Substitutions in a nanobody directed at an AlpA family regulator

The starting design is a 126-residue nanobody that sits against an AlpA family transcriptional regulator from Pelomonas saccharophila, mainly through its CDR2 and CDR3 loops. All structures and binding changes described here are computed, not measured in the laboratory.

Target sequence: MARLLRIESVLAQTGQARTTHYECVAAGTMTSPIKIGPRASAWPDDEVDAIVKARIGGATDDDLRRLVTRLHAERKALAAQREASHAA

Starting design: QVQLVESGGGLVQAGDSLRLSCAASGRTFSDYSMGWFRQALGKEREFVAVIMWIDDFTYYTDSVKGRFTISRDNAKNTVYLQMNSLKPEDTAVYYCARGDEFGVIRPDGLQPDVYWGQGTQVTVSS

The two are predicted to dock like this:
């Protein structure tokens, strides 16, 4: 079960400065935030955990970009399941 | 769905400034990150700058840091690239880009569903 983490919790888990975190998002080595309100964003905890574990395992930037691409694809699969259920 | 129209390109001399504009059609402009990429003749398209929807965080490729500034005007659905101290190596077609439903534009271009403008030529002579 995924939980949504606000930026402060994400930074506590990654050990990164706020600026570095956003640079990773822009570079594709961290997943994009999910908008949870007009001025509020969050990250799924399982995605943050996967990225932290990959870094612990020595992942290169290319490895992280591939992981982020896969994690974003999983988000699309969740959205497609919701649309199929709604249309039914 | 979304149309992106760049303007402001032209021929200038080294050291000059230009401001590029990108007008975006469609609703929810403020929900997306916007960016600029460029492609020089015979080269691959490369990342220049992005302004994220969250906190309007900006990020630049190293070669333009301190010279280029990305900004956005949500009321006009427009993103800008102010280019100062232009160099001949900045010569390229500049493309406006909008991120996908995740709101992110990746520099490596591996992200699908990025929307592109048609481009505007910037030529910097010696």
């Amino acid at each position: 079960m995924a939980r949504l983490l606000r930026i402060e919790s994400v930074l506590a888990q990654t050990g990164q400065a706020r600026t570095t975190h956003y640079e990773c998002v822009a570079a594709g080595t961290m997943t994009s935030p999910i908008k949870i309100g007009p001025r509020a964003s969050a990250w799924p905890d399982d995605e943050v955990d996967a990225i932290v574990k990959a870094r612990i395992g020595g992942a290169t930037d290319d490895d992280l970009r591939r992981l982020v691409t896969r994690l974003h694809a999983e988000r699309k699969a969740l959205a497609a399941q919701r649309e199929a259920s709604h249309a039914a | 769905q979304v149309q992106l129209v760049e303007s402001g390109g032209g021929l200038v001399q080294a050291g000059d400034s230009l401001r590029l504009s990108c007008a975006a059609s469609g609703r929810t402009f403020s929900d997306y990150s916007m960016g600029w990429f460029r492609q020089a003749l015979g080269k691959e398209r490369e990342f220049v700058a992005v302004i994220m929807w969250i906190d309007d965080f900006t990020y630049y490729t190293d070669s333009v840091k301190g010279r280029f500034t990305i900004s956005r005007d949500n009321a006009k659905n427009t993103v800008y690239l102010q280019m100062n101290s232009l160099k001949p190596e900045d010569t390229a077609v500049y493309y406006c880009a909008r991120g996908d439903e995740f709101g992110v534009i990746r520099p490596d271009g591996l992200q699908p569903d990025v929307y592109w403008g048609q481009g505007t030529q910037v030529t910097v002579s010696s």

Residues are numbered sequentially along each chain, not by an antibody scheme. In CDR2, binder M52, I54 and F57 gather around target Y22, while binder W53 lies against target P33, K35 and S41. In CDR3, binder F102 rests on the target helix bearing H72, R75 and K76. Binder D31, D108 and D113 form salt bridges with target K35, R65 and K76, respectively.

The Y59->L/D108->W design is predicted to bind about as strongly as the start. Leucine packs against target E23 as tyrosine does, while tryptophan trades the salt bridge to target R65 for contact with target A27. The new packing may offset the lost charge pairing. Neither substitution is kept.

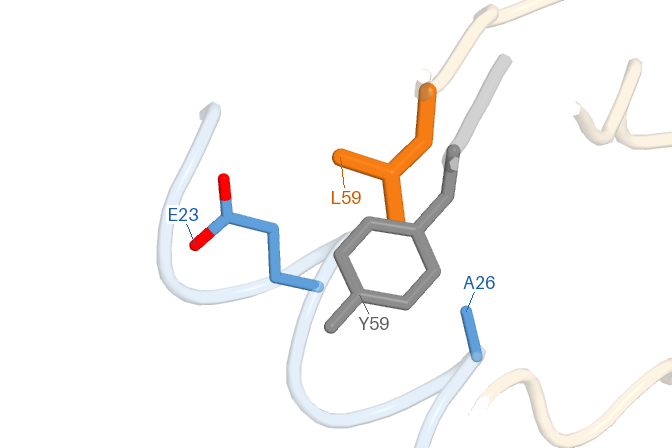
Y59->L near target E23 and A26, with the old side chain gray, the new one orange and target residues blue. Dashes in these pictures mark polar contacts in a single prediction; some don't hold up in repeat predictions, and the text doesn't count them.

With Y59->L/R106->E, the binder is expected to bind less readily. Binder R106 touches target G28 and R65 and hydrogen-bonds to target T69, a reach that glutamate may lack. The variant cannot be placed reliably, however, so the cause is uncertain.

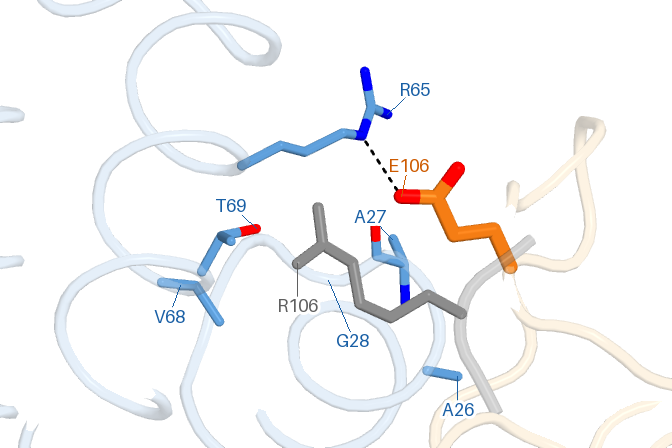
R106->E near target G28, R65 and T69.

Modelled engagement by the F102->N/D108->T design wanes. The pair removes both the ring lying against the target helix and the charge paired with target R65. Either loss could matter, and no dependable structure emerges to separate them.

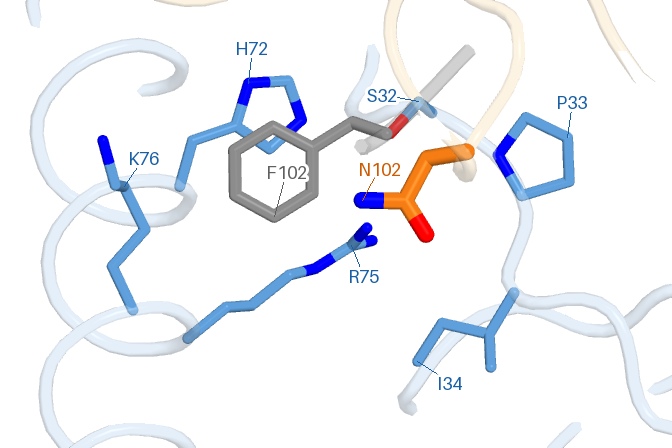
F102->N near target S32, H72, R75 and K76.

The F57->R/Y59->I design is predicted to bind less strongly than the start. The original rings cover target T19, Y22 and E23. A flexible cation and a smaller branched side chain may cover this helix poorly, though their placement is unresolved.

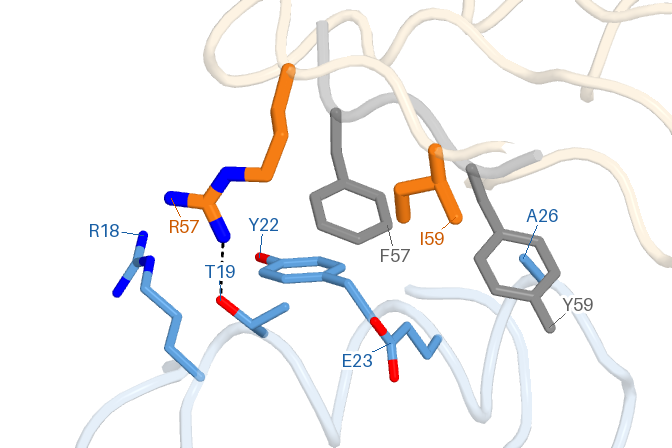
F57->R/Y59->I near target T19, Y22 and E23.

With W53->S, the binder is expected to bind much as before. Serine makes no lasting contact where tryptophan meets target P33, K35 and S41. Neighboring binder I54 now reaches target K35, perhaps compensating in part. A large contacting side chain can thus be dispensable. The start remains the best design so far.

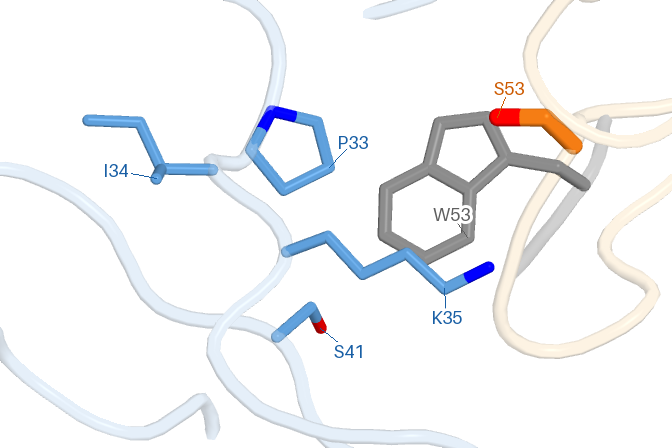
W53->S near target P33, K35 and S41.

Computed engagement by the F57->L/D113->S design weakens. It gives up the ring against target T19 and Y22 together with the carboxylate paired with target K76. Its position on the target is uncertain, and neither substitution can be blamed alone.

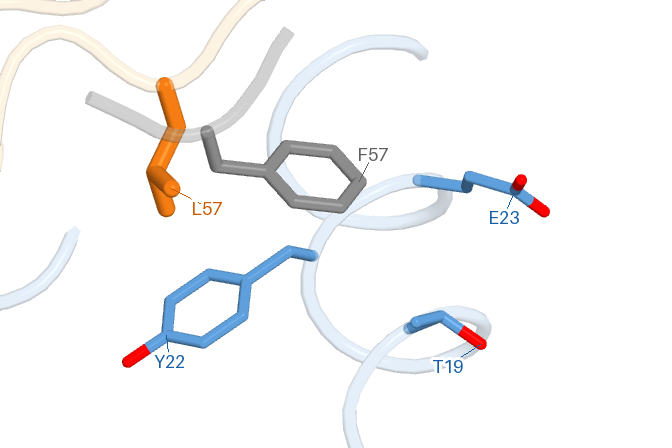
F57->L near target T19, Y22 and E23.

The Y59->L/F102->W design is predicted to bind more strongly than the start. Leucine still meets target E23. Tryptophan preserves the backbone hydrogen bond to target S32 and the packing against target H72, R75 and K76, although binder D113 loses its salt bridge. The broader ring may better cover the histidine and the long basic side chains, but its effect is not isolated. Both substitutions are carried forward.

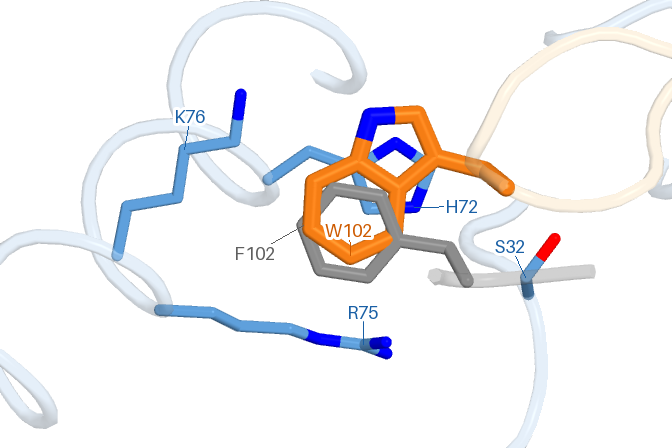
F102->W near target S32, H72, R75 and K76.

With R106->Y added, the binder is expected to bind less readily than the best design so far. Tyrosine lies against target A27 and G28 and removes a positive charge near target R65, but the arginine's backbone hydrogen bond with target A26 disappears. That loss may outweigh any relief from repulsion, and the design is set aside.

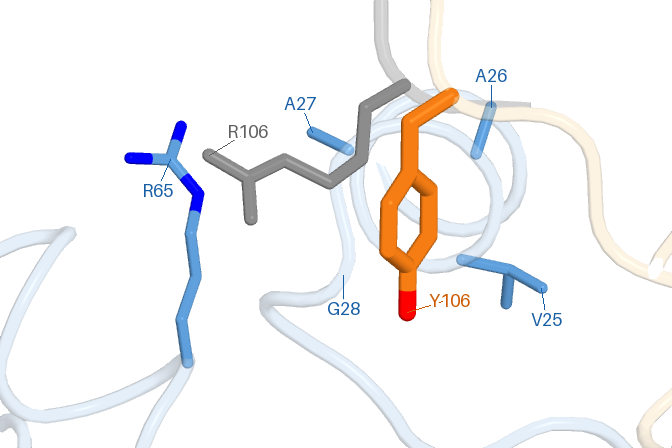
R106->Y near target A26, A27, G28 and R65.

Modelled engagement by the I105->V/P107->V design intensifies. Binder position 105 only grazes the target either way. At binder position 107, packing shifts from target A27 to A26, with which valine also forms a backbone hydrogen bond. Proline has no amide hydrogen to donate, so replacing it plausibly helps. Both substitutions are kept.

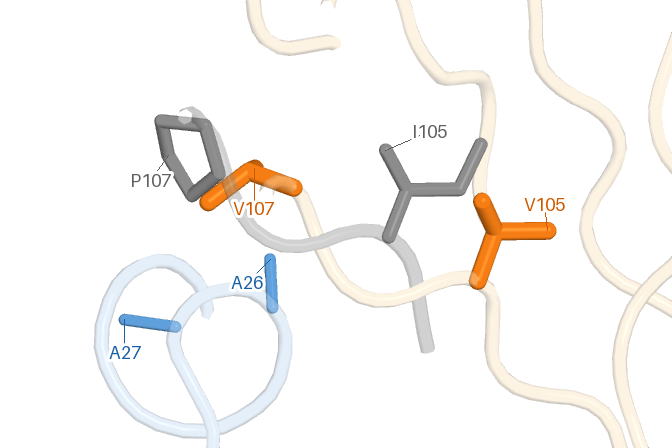
I105->V/P107->V near target A26 and A27.

The W102->N/V107->R design is predicted to bind less strongly than the best design so far. Arginine retains valine's hydrogen bond and packing with target A26. Asparagine merely brushes target P33 and R75, whereas tryptophan rests against target S32, H72 and R75, making the missing ring the likelier cause.

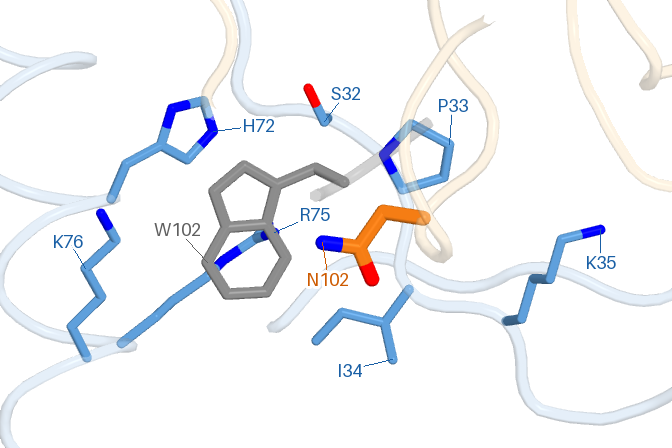
W102->N near target S32, P33, H72 and R75.

With I54->F/R106->Y, the binder is expected to bind more readily. Phenylalanine keeps isoleucine's contacts with target Y22, P33 and W43 and exchanges target S41 for V25, a largely nonpolar setting suited to a ring. Tyrosine touches target G28 without placing a like charge beside target R65. Since R106->Y alone is unfavorable in an earlier design, phenylalanine probably drives the gain, though the surrounding loop has also changed. Both are carried forward.

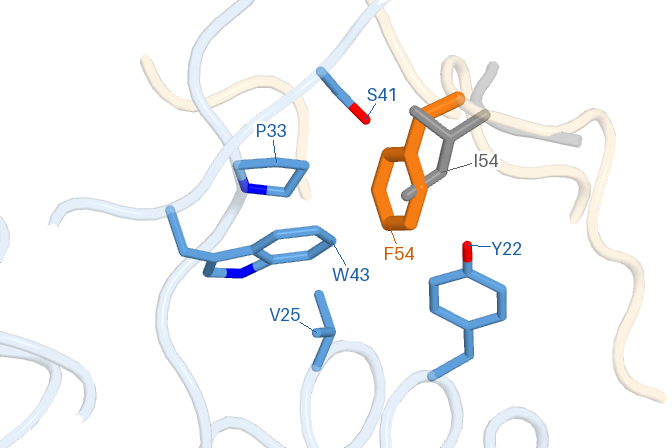
I54->F near target Y22, V25, P33 and W43.

Computed engagement by the V105->I design, which restores the original residue, strengthens. Either side chain only skims target A26, so direct contact does not explain the gain. Binder D108 regains its salt bridge with target R65, suggesting an effect on loop shape. Isoleucine is kept, a reminder that a favorable pair need not consist of two favorable substitutions.

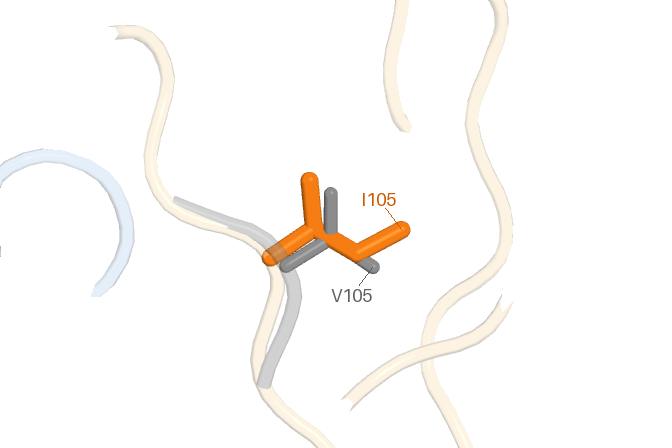
V105->I, with no target residue close enough to be drawn.

The V104->H design is predicted to bind far less strongly than the best design so far. Valine sits against target S32, whereas histidine meets target G28 instead, and binder D55 loses its packing against target Y22. The larger, more polar ring may not fit the space that valine occupies.

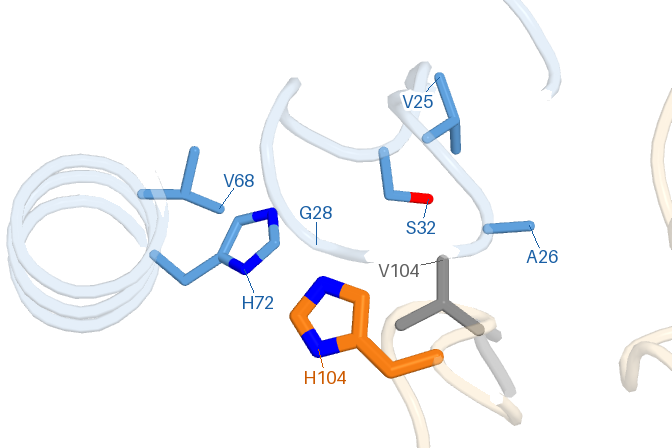
V104->H near target V25, G28 and S32.

With F57->L alone, the binder is expected to bind less readily. Leucine keeps phenylalanine's contact with target Y22 but loses target T19, and binder M52 and D55 also lose packing. The ring appears to span neighboring turns of the target helix in a way that leucine cannot.

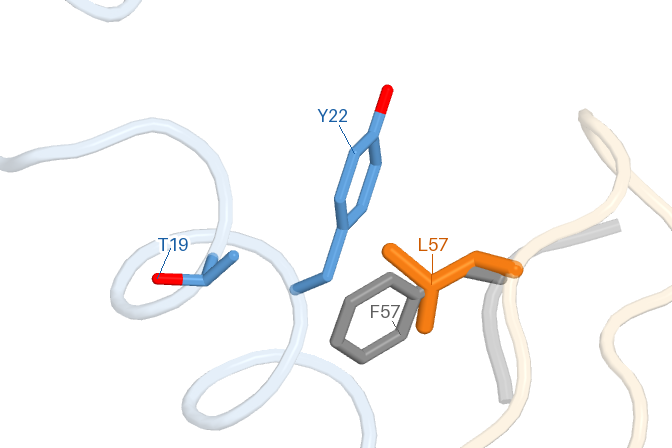
F57->L near target T19 and Y22.

Modelled engagement by the F54->L design falls sharply. Leucine still touches target Y22, P33 and W43 but trades target V25 for S41, the same pattern that isoleucine shows. Hydrophobicity alone seems insufficient here, and the reach and flat face of the ring probably matter.

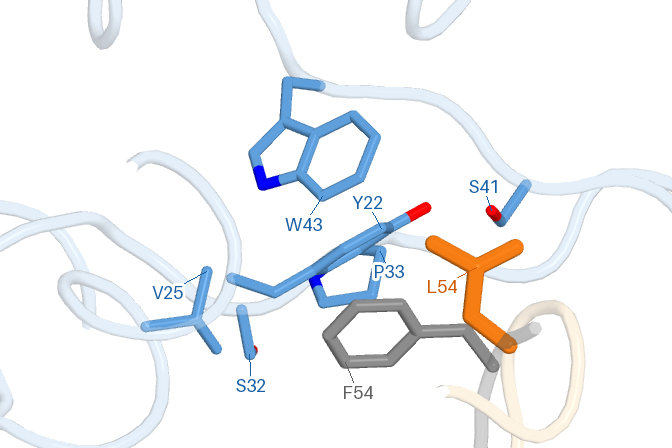
F54->L near target Y22, V25, P33, S41 and W43.

The Y106->H design is predicted to bind less strongly than the best design so far. Tyrosine by now lies against target G28 and R65, while histidine reaches only the glycine. The salt bridge from binder D108, the hydrogen bond from binder W102 and the contact of binder F54 with target W43 also vanish, suggesting that the larger ring helps seat the loops.

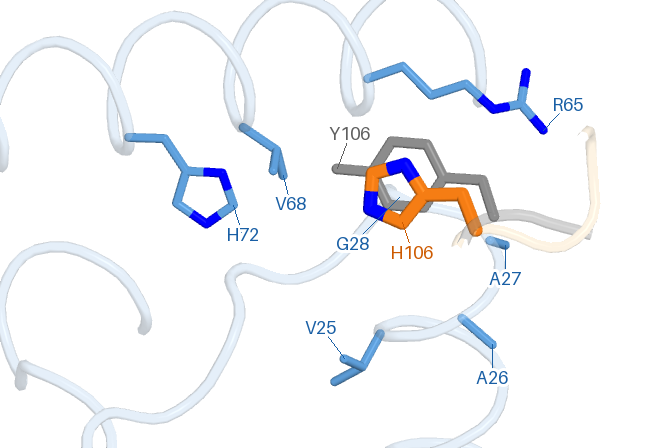
Y106->H near target G28 and R65.

With F54->D/W102->N, the binder is expected to bind far less readily. Aspartate hydrogen-bonds to target Y22 but abandons target V25, P33 and W43, while asparagine scarcely reaches target S32 and H72. A new salt bridge between binder D56 and target R39 does not rescue the design. Small polar side chains appear unable to replace the aromatic packing.

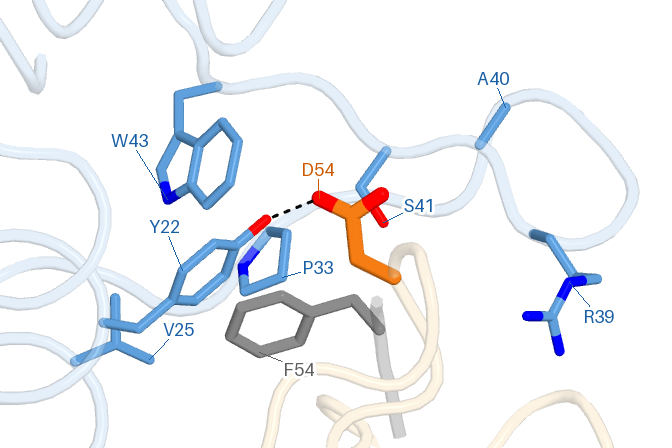
F54->D near target Y22, V25, P33, S41 and W43.

The best design overall carries I54->F/Y59->L/F102->W/R106->Y/P107->V. It is predicted to bind far more strongly than the start, and its interface is modelled with confidence.

Final design: QVQLVESGGGLVQAGDSLRLSCAASGRTFSDYSMGWFRQALGKEREFVAVIMWFDDFTLYTDSVKGRFTISRDNAKNTVYLQMNSLKPEDTAVYYCARGDEWGVIYVDGLQPDVYWGQGTQVTVSS

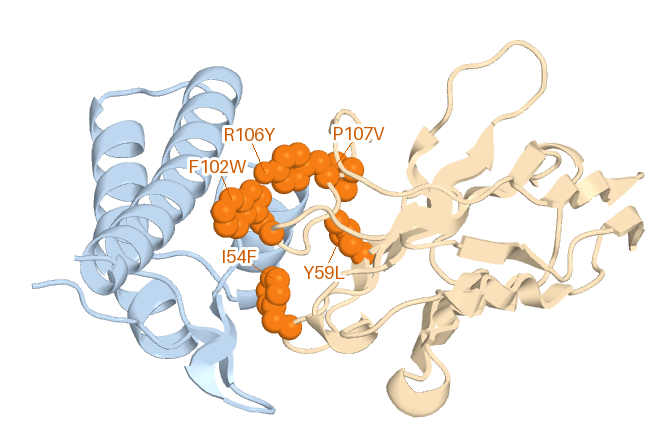
The final complex, with the target pale blue, the binder pale orange and the side chains that differ from the start as orange spheres.

Against this target, the predictions favor aromatic side chains in both main loops: binder F54 in the patch formed by target Y22, V25, P33 and W43, binder F57 across target T19 and Y22, and binder W102 along target H72, R75 and K76. In the rest of CDR3 they favor a compact valine at 104, isoleucine at 105, and a residue at 107 whose backbone can hydrogen-bond with target A26. Tyrosine is preferred to histidine at binder position 106, though it is not shown to improve on arginine by itself. Binder D31, D55, E101 and D108 complement the basic target residues K35, R18, K76 and R65, respectively.

The predictions disfavor leucine at binder positions 54 and 57, histidine at 104, and designs that put small polar residues at 54 or 102. Binder positions 53 and 59 appear more tolerant of change.